How do you grip a protein surface where greasy helical side chains lie next to histidines, charged groups and open loops? A binder has to cover the nonpolar parts without leaving polar groups buried and unpaired. That is the problem posed by our target, a YqcC-like domain-containing protein.

Here is the target: MVMDARTSEVAGFLLLIEHEMRTQGLWSDKVPTEHDLSSLEPFSVDRLDFEQWVQWIFLPKMKTIVERGQPLPSVSGIWHMAEHVFAQRRGNWKPLLKHFQDFDHLISPAS

And here is the starting minibinder, 85 residues long: MRRLRRRRLSEEDRRYADLLERTLEKRDRAIERFDETGEFPPNSQAFFPRPGGRFIAFFVSPENIDEIRRLREESKRELEEVLSR

Predicted starting complex, target first:
């Protein structure tokens, strides 16, 4: 197993993303249906809101990657997608967007 | 051409078009690598923005290549539509 030097920092940003989502009321106890989840593997259709995709698909997958020492992604676009999504919504999303920005820069510094 | 497009596009449409262009660039590089190697970078995500702050997103795998090509073509048509407004 080869441990990426960034793994600890990635784990930290995953926790910050979850914390901010809970603070902003974006975290839900309602589990998406098997139908909605299955349509997101191997490809996501727009059956989940962005925050549901983050909570139920992205964060669990990244946690597994970190916990098992699997290769980190080398490309990430989650920050710009979050900007696109939250531009349509009222609220102060800057703290959450900053966490996505920091995650993306850690994963893909040239982006 | 740049001035004509700016005069016709709203700020929102310009940002959306920029995001679509970025998306296409990333997808084209990933598809080109796949055509050469049969692989995607490990644990990569694909994001395809849609109107109204919507999106399609998933972790990519070789089994997705046909859907990735289809969504890339849809994104190209979406970009052409936005730029023609």

Every structure and outcome here reflects a prediction model's view of the interface, not a laboratory measurement.

At the start, the binder's two strands lay Phe47 and Phe55 against target Trp53 and Met81. Its first helix runs along target His80 and His84, and its second meets the target loop at Pro42 and Phe43. We compare each design with its parent, the best design so far.

## Design 1

From what the model says, Y16E, F55L and F58D together likely diminish binding greatly. In the parent, binder Tyr16 rests on target His84, Phe55 on target Phe50, Trp53 and Met81, and Phe58 on target Pro42. The variant has no reliable pose. Removing so much aromatic surface may be the cause, but we cannot single out one substitution.

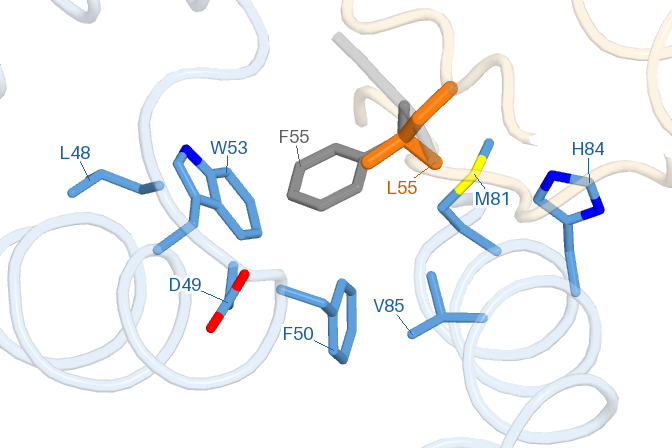
F55L, overlaid on the parent's pose near target Phe50, Trp53 and Met81, with the old side chain gray, the new one orange and target residues blue. Each close-up shows one of several predicted models, with close polar atoms joined by dashes; the text counts only contacts that most of the models share.

## Design 2

It seems that P49I, N64Y and E67W, placed in the parent, are very unfavorable to predicted binding. Binder Pro49, in the first strand, normally meets target Met81 and His84, while Asn64 and Glu67 in the second helix meet target Pro42 and Phe43. Bulkier residues may not fit, though the model offers no trustworthy pose to check.

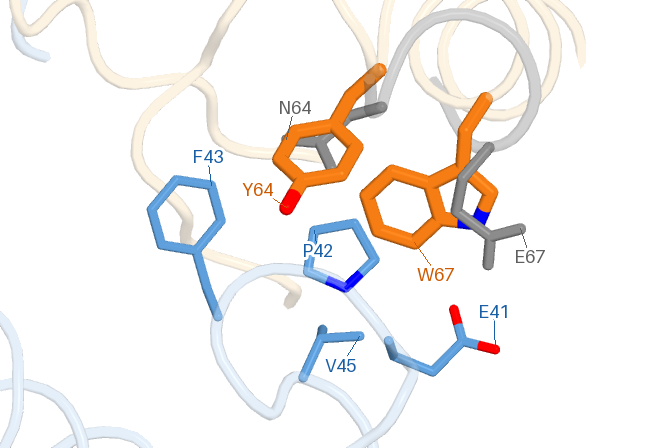
E67W and N64Y beside target Pro42 and Phe43.

## Design 3

As a result of P42Y, N43I and I56H, much predicted affinity is lost. The parent's loop sets Pro42 against target Pro71, whose backbone hydrogen-bonds to binder Asn43, and its Ile56 covers target Ser44 and Val45. An isoleucine side chain cannot make that hydrogen bond, one possible reason the model no longer places the binder confidently.

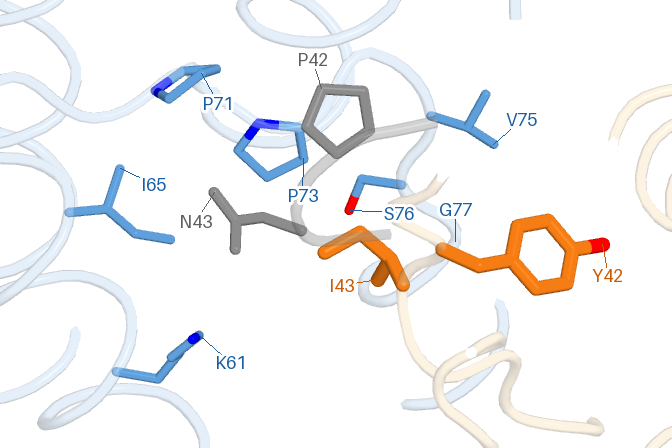
P42Y and N43I, overlaid on the parent's pose near target Ile65, Pro71 and Pro73.

## Design 4

Following E12R, N43D and G53P, the binder is expected to bind far more weakly. These replace Glu12, which hydrogen-bonds to target Gln88, put a charge where Asn43 lay against target Ile65 and Pro73, and stiffen the binder loop at Gly53. Any of them could matter, and the resulting pose is too uncertain to tell us.

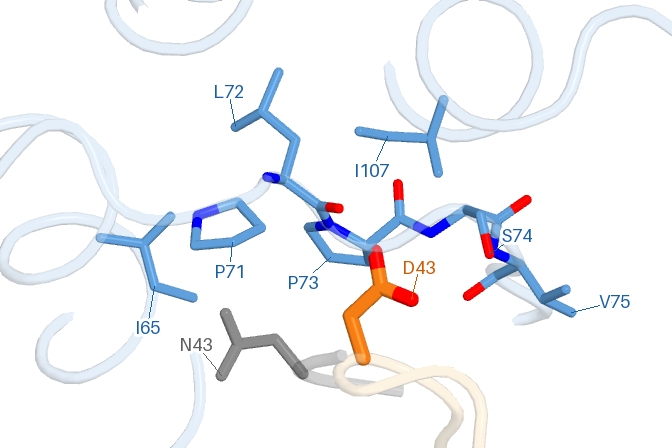
N43D, overlaid on the parent's pose near target Ile65, Pro71 and Pro73.

## Design 5

Now the change is N43Q, S44F and G53Q, and the modelled hold is much looser. Binder Ser44 only grazes target Val75 in the parent, as Gly53 does target His84, Val85 and Gln88. No convincing pose emerges. Perhaps these loops need small residues, or perhaps the longer glutamine misplaces the amide that Asn43 offered target Pro71.

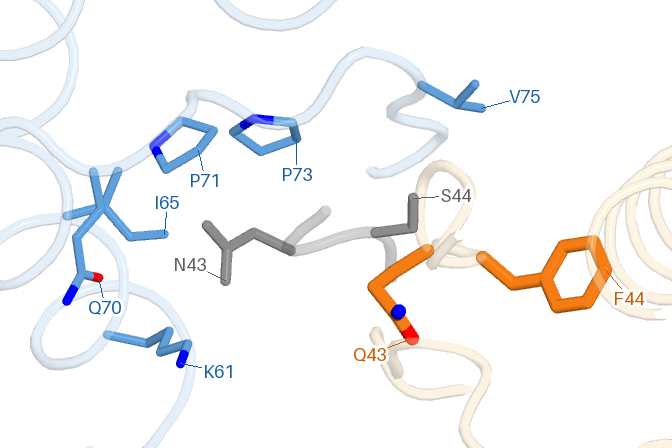
N43Q and S44F, overlaid on the parent's pose near target Pro71, Pro73 and Val75.

## Design 6

For L19K, F47R and F55S, predicted binding goes steeply downward. Binder Leu19 lay on target His80 and His84, while Phe47 and Phe55 shared target Trp53 and Met81. Charged or small polar side chains are presumably poor cover for this largely nonpolar surface, and the binder's placement becomes uncertain.

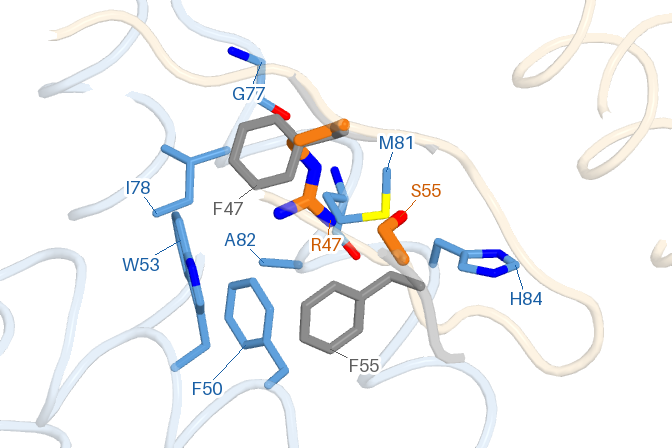
F47R and F55S, overlaid on the parent's pose near target Phe50, Trp53, Ile78 and Met81.

## Design 7

According to the model, G53Y alone likely diminishes binding a great deal. Locally it looks attractive: the tyrosine leans on target His84 and hydrogen-bonds to target Gln88, both of which glycine hardly reached. But the binder shifts, and its Glu12, Tyr16 and Pro49 lose their contacts with target Gln88, His84 and Met81, respectively. The new contacts apparently cost more than they return.

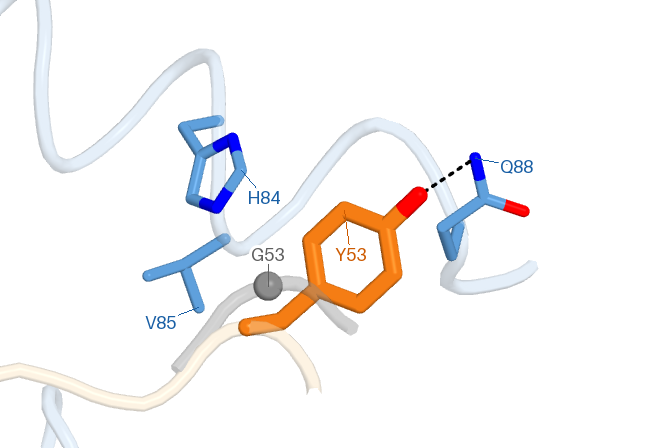
G53Y beside target His84, Val85 and Gln88.

## Design 8

Placed in the parent, Y16F, R29A and A46V seem unfavorable to computed binding. Binder Phe16 still rests on target His84, and positions 29 and 46 have no lasting target contact before or after. Elsewhere the binder gains contacts around target Ser74 to Ser76 and loses some at target His84 and Val45. The contacts give no clear explanation.

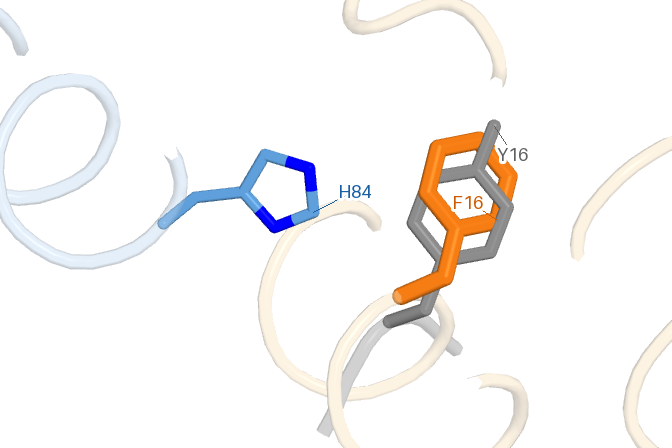
Y16F beside target His84.

## Design 9

With L19H, P42W and S44L, a large share of predicted affinity is lost. Binder Leu19, against target His80 and His84, becomes more polar, and the loop facing target Pro71 and Val75 gains bulk. Crowding is plausible, but we have no dependable pose to show it.

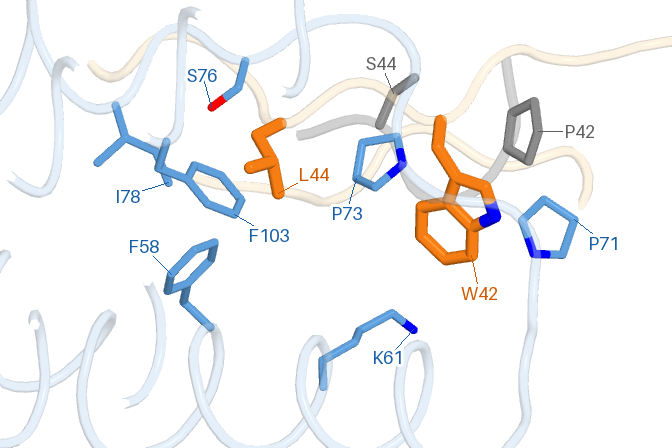
P42W and S44L near target Phe58, Pro71 and Pro73.

## Design 10

Following Q45I, the binder is predicted to bind more strongly. In its first strand, Gln45 touched target Phe58 and hydrogen-bonded to target Ser76. Isoleucine gives up that bond and fits against both Trp53 and Phe58 of the target. This substitution stands alone, so it earns the credit, probably because a branched hydrocarbon suits those rings better than an amide does. This becomes our parent.

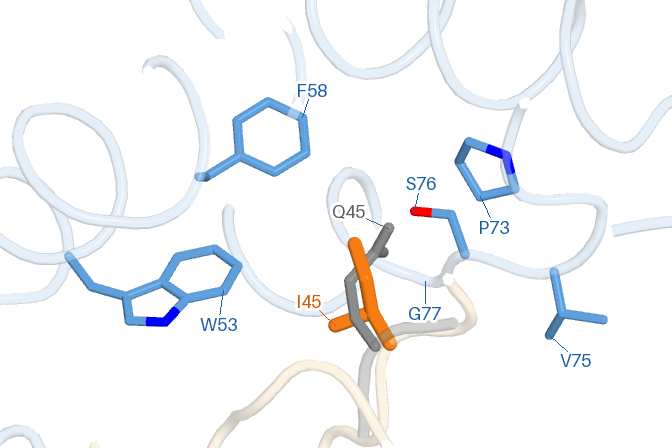
Q45I beside target Trp53, Phe58 and Ser76.

## Design 11

The change is F58E, and the modelled hold is looser. Binder Phe58, in the second strand, rested on target Pro42, whereas the glutamate finds no steady partner. Although binder Ile45 gains target Ser76, more distant contacts with target Gln88, His84 and Met81 disappear. The cost may therefore lie in how this particular binder sits as a whole.

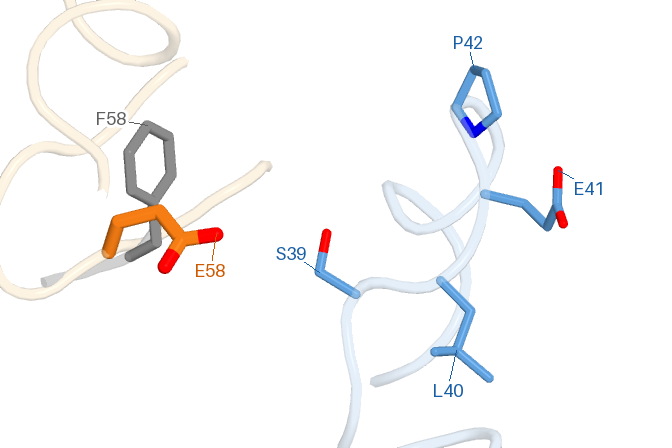
F58E near target Glu41 and Pro42.

## Design 12

For I56T, F58I and F59W, predicted binding has no clear direction. Binder position 56 stays marginal, and Ile58 meets target Phe43 instead of Pro42. Binder Trp59 keeps target Lys61 but loses target Ile57 and Phe58, and binder Asn43 slips off target Pro73. The contacts do not explain why these losses are tolerated. We keep the parent.

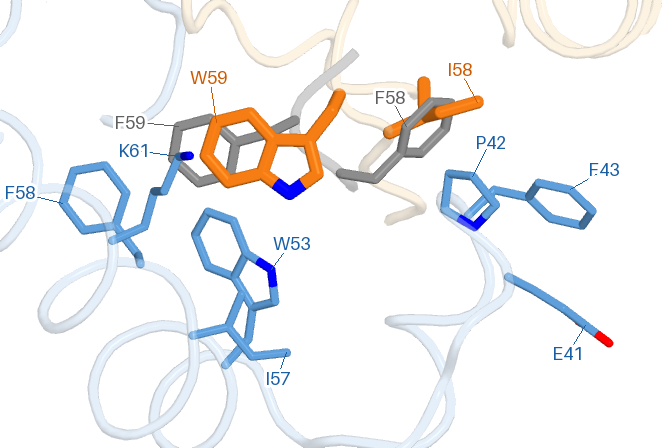
F59W and F58I near target Phe43, Ile57, Phe58 and Lys61.

## Design 13

The model says that F48L, R54L and F55W likely diminish binding severely. Binder Phe48 only brushed target Met81, but Arg54 formed a salt bridge with target Asp46, and Phe55 nestled among target Val45, Phe50, Met81 and Val85. Leucine cannot pair with a charge, and tryptophan may be too large. Without a credible pose, both remain guesses at the cause.

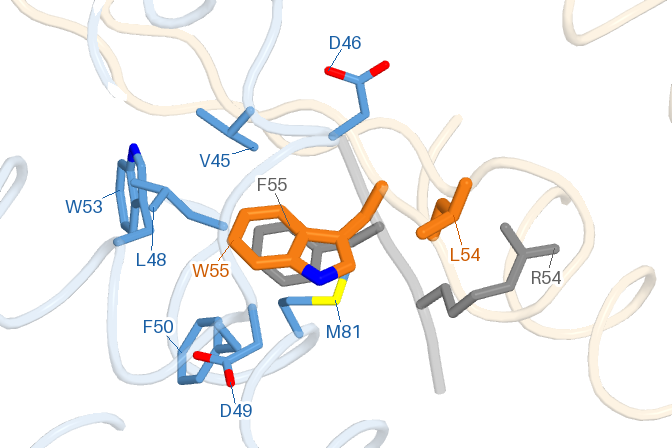
F55W and R54L near target Asp46, Phe50 and Met81.

## Design 14

It seems that P42S, F47Y and R54A are strongly unfavorable to predicted binding. Binder Tyr47 keeps the same target neighbors, Trp53, Gly77, Ile78 and Met81, but brings a hydroxyl into nonpolar surroundings. Binder Ala54 keeps the backbone hydrogen bond to target His84 and loses the salt bridge to target Asp46. Binder Ser42 leaves target Pro71, and Glu12 releases target Gln88. Several costs may be adding up.

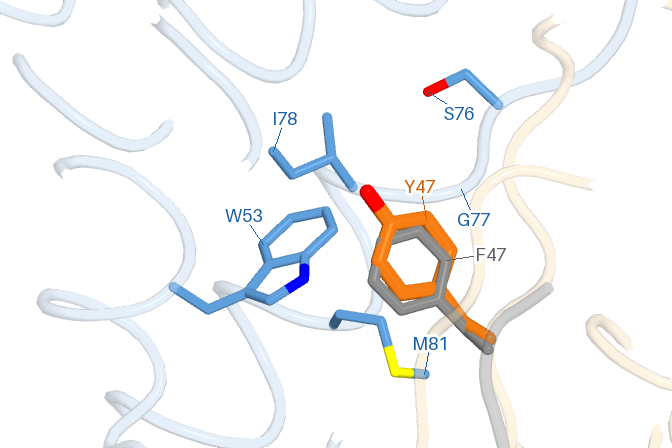
F47Y among target Trp53, Gly77, Ile78 and Met81.

## Design 15

As a result of K26N, F58L and N64D, computed affinity is gained. Yet binder position 26 loses its hydrogen bond to the backbone of target Ser76, Leu58 leaves target Pro42 and only skims target Trp53, and position 64 still has no stable contact. Binder Phe59 does gain target Met62, but that hardly explains the result. All three substitutions enter the new parent.

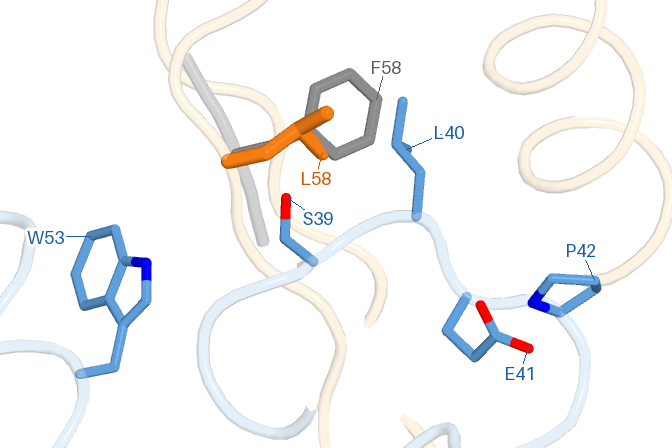
F58L near target Pro42 and Trp53.

## Design 16

Following P49L, L58V and E67W, the binder is expected to bind much more weakly, and its pose is unresolved. In the parent, Pro49 sits on target Met81, while Leu58 and Glu67 scarcely reach the target. As in design 2, we have both removed a proline that may shape the strand and added a bulky tryptophan, so their effects stay entangled.

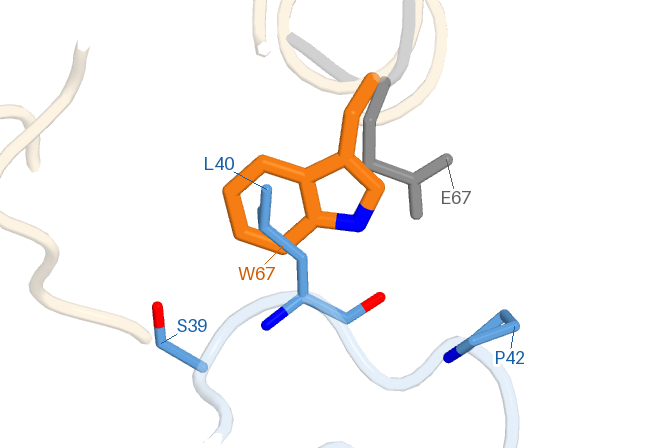
E67W, overlaid on the parent's pose near target Ser39, Leu40 and Pro42.

## Design 17

Here the change is N26V, I56Y and F59L, and the predicted hold is far looser. Binder Phe59 spanned target Ile57, Phe58, Lys61 and Met62, and leucine retains only the lysine. Binder Tyr56 largely lets go of target Val45, while Val26 finds target Gly77. The binder shifts, gaining contacts along target Ser74 to Ser76 and losing some at target Met81 and His84, apparently a poor exchange.

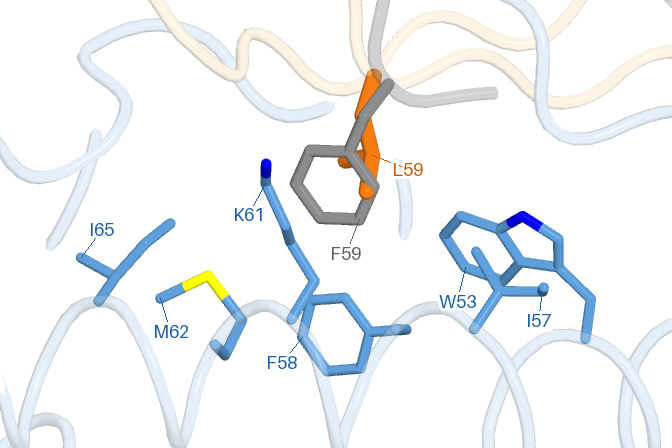
F59L near target Ile57, Phe58, Lys61 and Met62.

## Design 18

For E12A, L19A and L58E, predicted binding moves upward. Binder Ala12 gives up the hydrogen bond to target Gln88, Ala19 still touches target His80 and His84, and Arg15 gains a salt bridge to target Glu83. Smaller side chains may let the first helix settle differently. Binder Glu58 now lies against target Pro42 and Phe43 and hydrogen-bonds to the latter's backbone.

Recall that glutamate here was unfavorable in design 11. Either its value depends on its surroundings, or the alanines outweigh it. We carry all three forward.

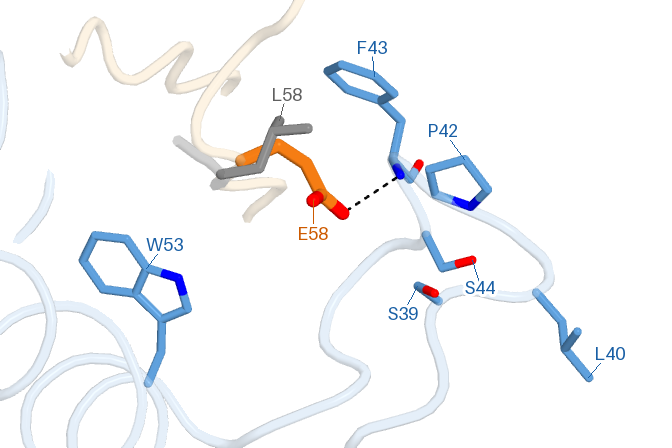
L58E beside target Pro42 and Phe43.

## Design 19

From what the model says, R15I, F48V and R54K likely diminish binding. Binder Ile15 still touches target Glu83 and Ala87 but cannot form the salt bridge, and Val48 loses target Phe43. Binder Lys54, though still positive, no longer pairs with target Asp46, and neighboring Phe55 loses its backbone hydrogen bonds to that aspartate. These polar losses plausibly contribute, and the parent stays.

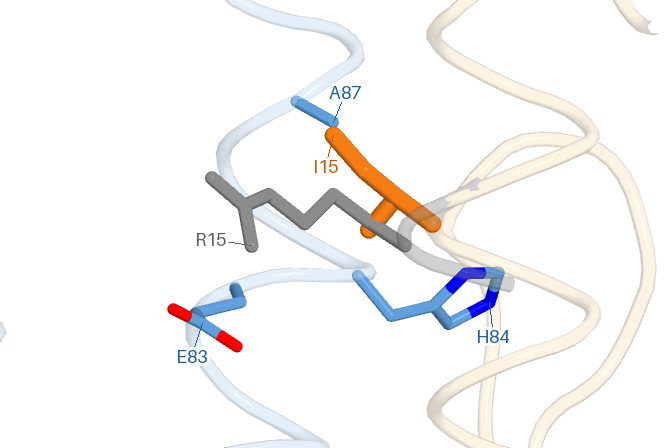
R15I beside target Glu83, His84 and Ala87.

## What the target asks for

The best overall is design 18, predicted to bind far better than the start. Relative to that start, it carries E12A, L19A, K26N, Q45I, F58E and N64D.

Its sequence is: MRRLRRRRLSEADRRYADALERTLENRDRAIERFDETGEFPPNSIAFFPRPGGRFIAEFVSPEDIDEIRRLREESKRELEEVLSR

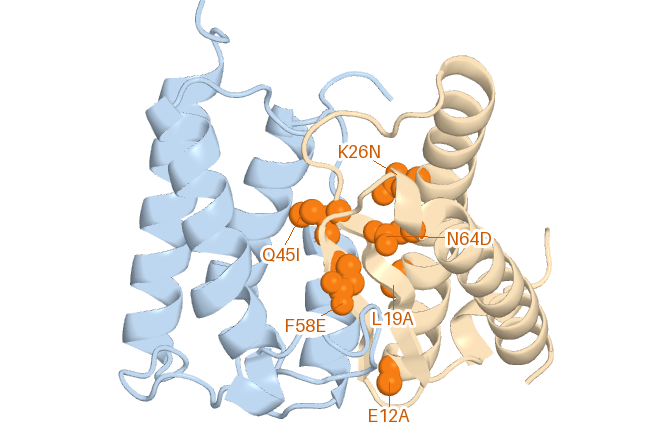
The whole final complex, with the target pale blue, the binder pale orange and side chains that differ from the start as orange spheres.

The predictions favor a nonpolar center: binder Phe47 and Phe55 over target Trp53 and Met81, binder Phe59 along target Ile57, Phe58 and Lys61, and binder Ile45 against target Trp53 and Phe58. That isoleucine is the only gain isolated by a single substitution.

Around this center, they favor well-placed polar partners, with binder Arg15 and Arg54 facing target Glu83 and Asp46, and binder Asn43 at the backbone of target Pro71. They also favor keeping binder Tyr16 and Pro49 on target His84. Alanine is accommodated at binder positions 12 and 19, while the choice at 58 appears to depend on context. These preferences come mostly from grouped substitutions, so hold them loosely.

Finally, the predictions argue against putting charges in the aromatic center, enlarging binder Gly53, crowding the binder loop from 42 to 44, and accepting a new local contact that unseats the rest of the interface.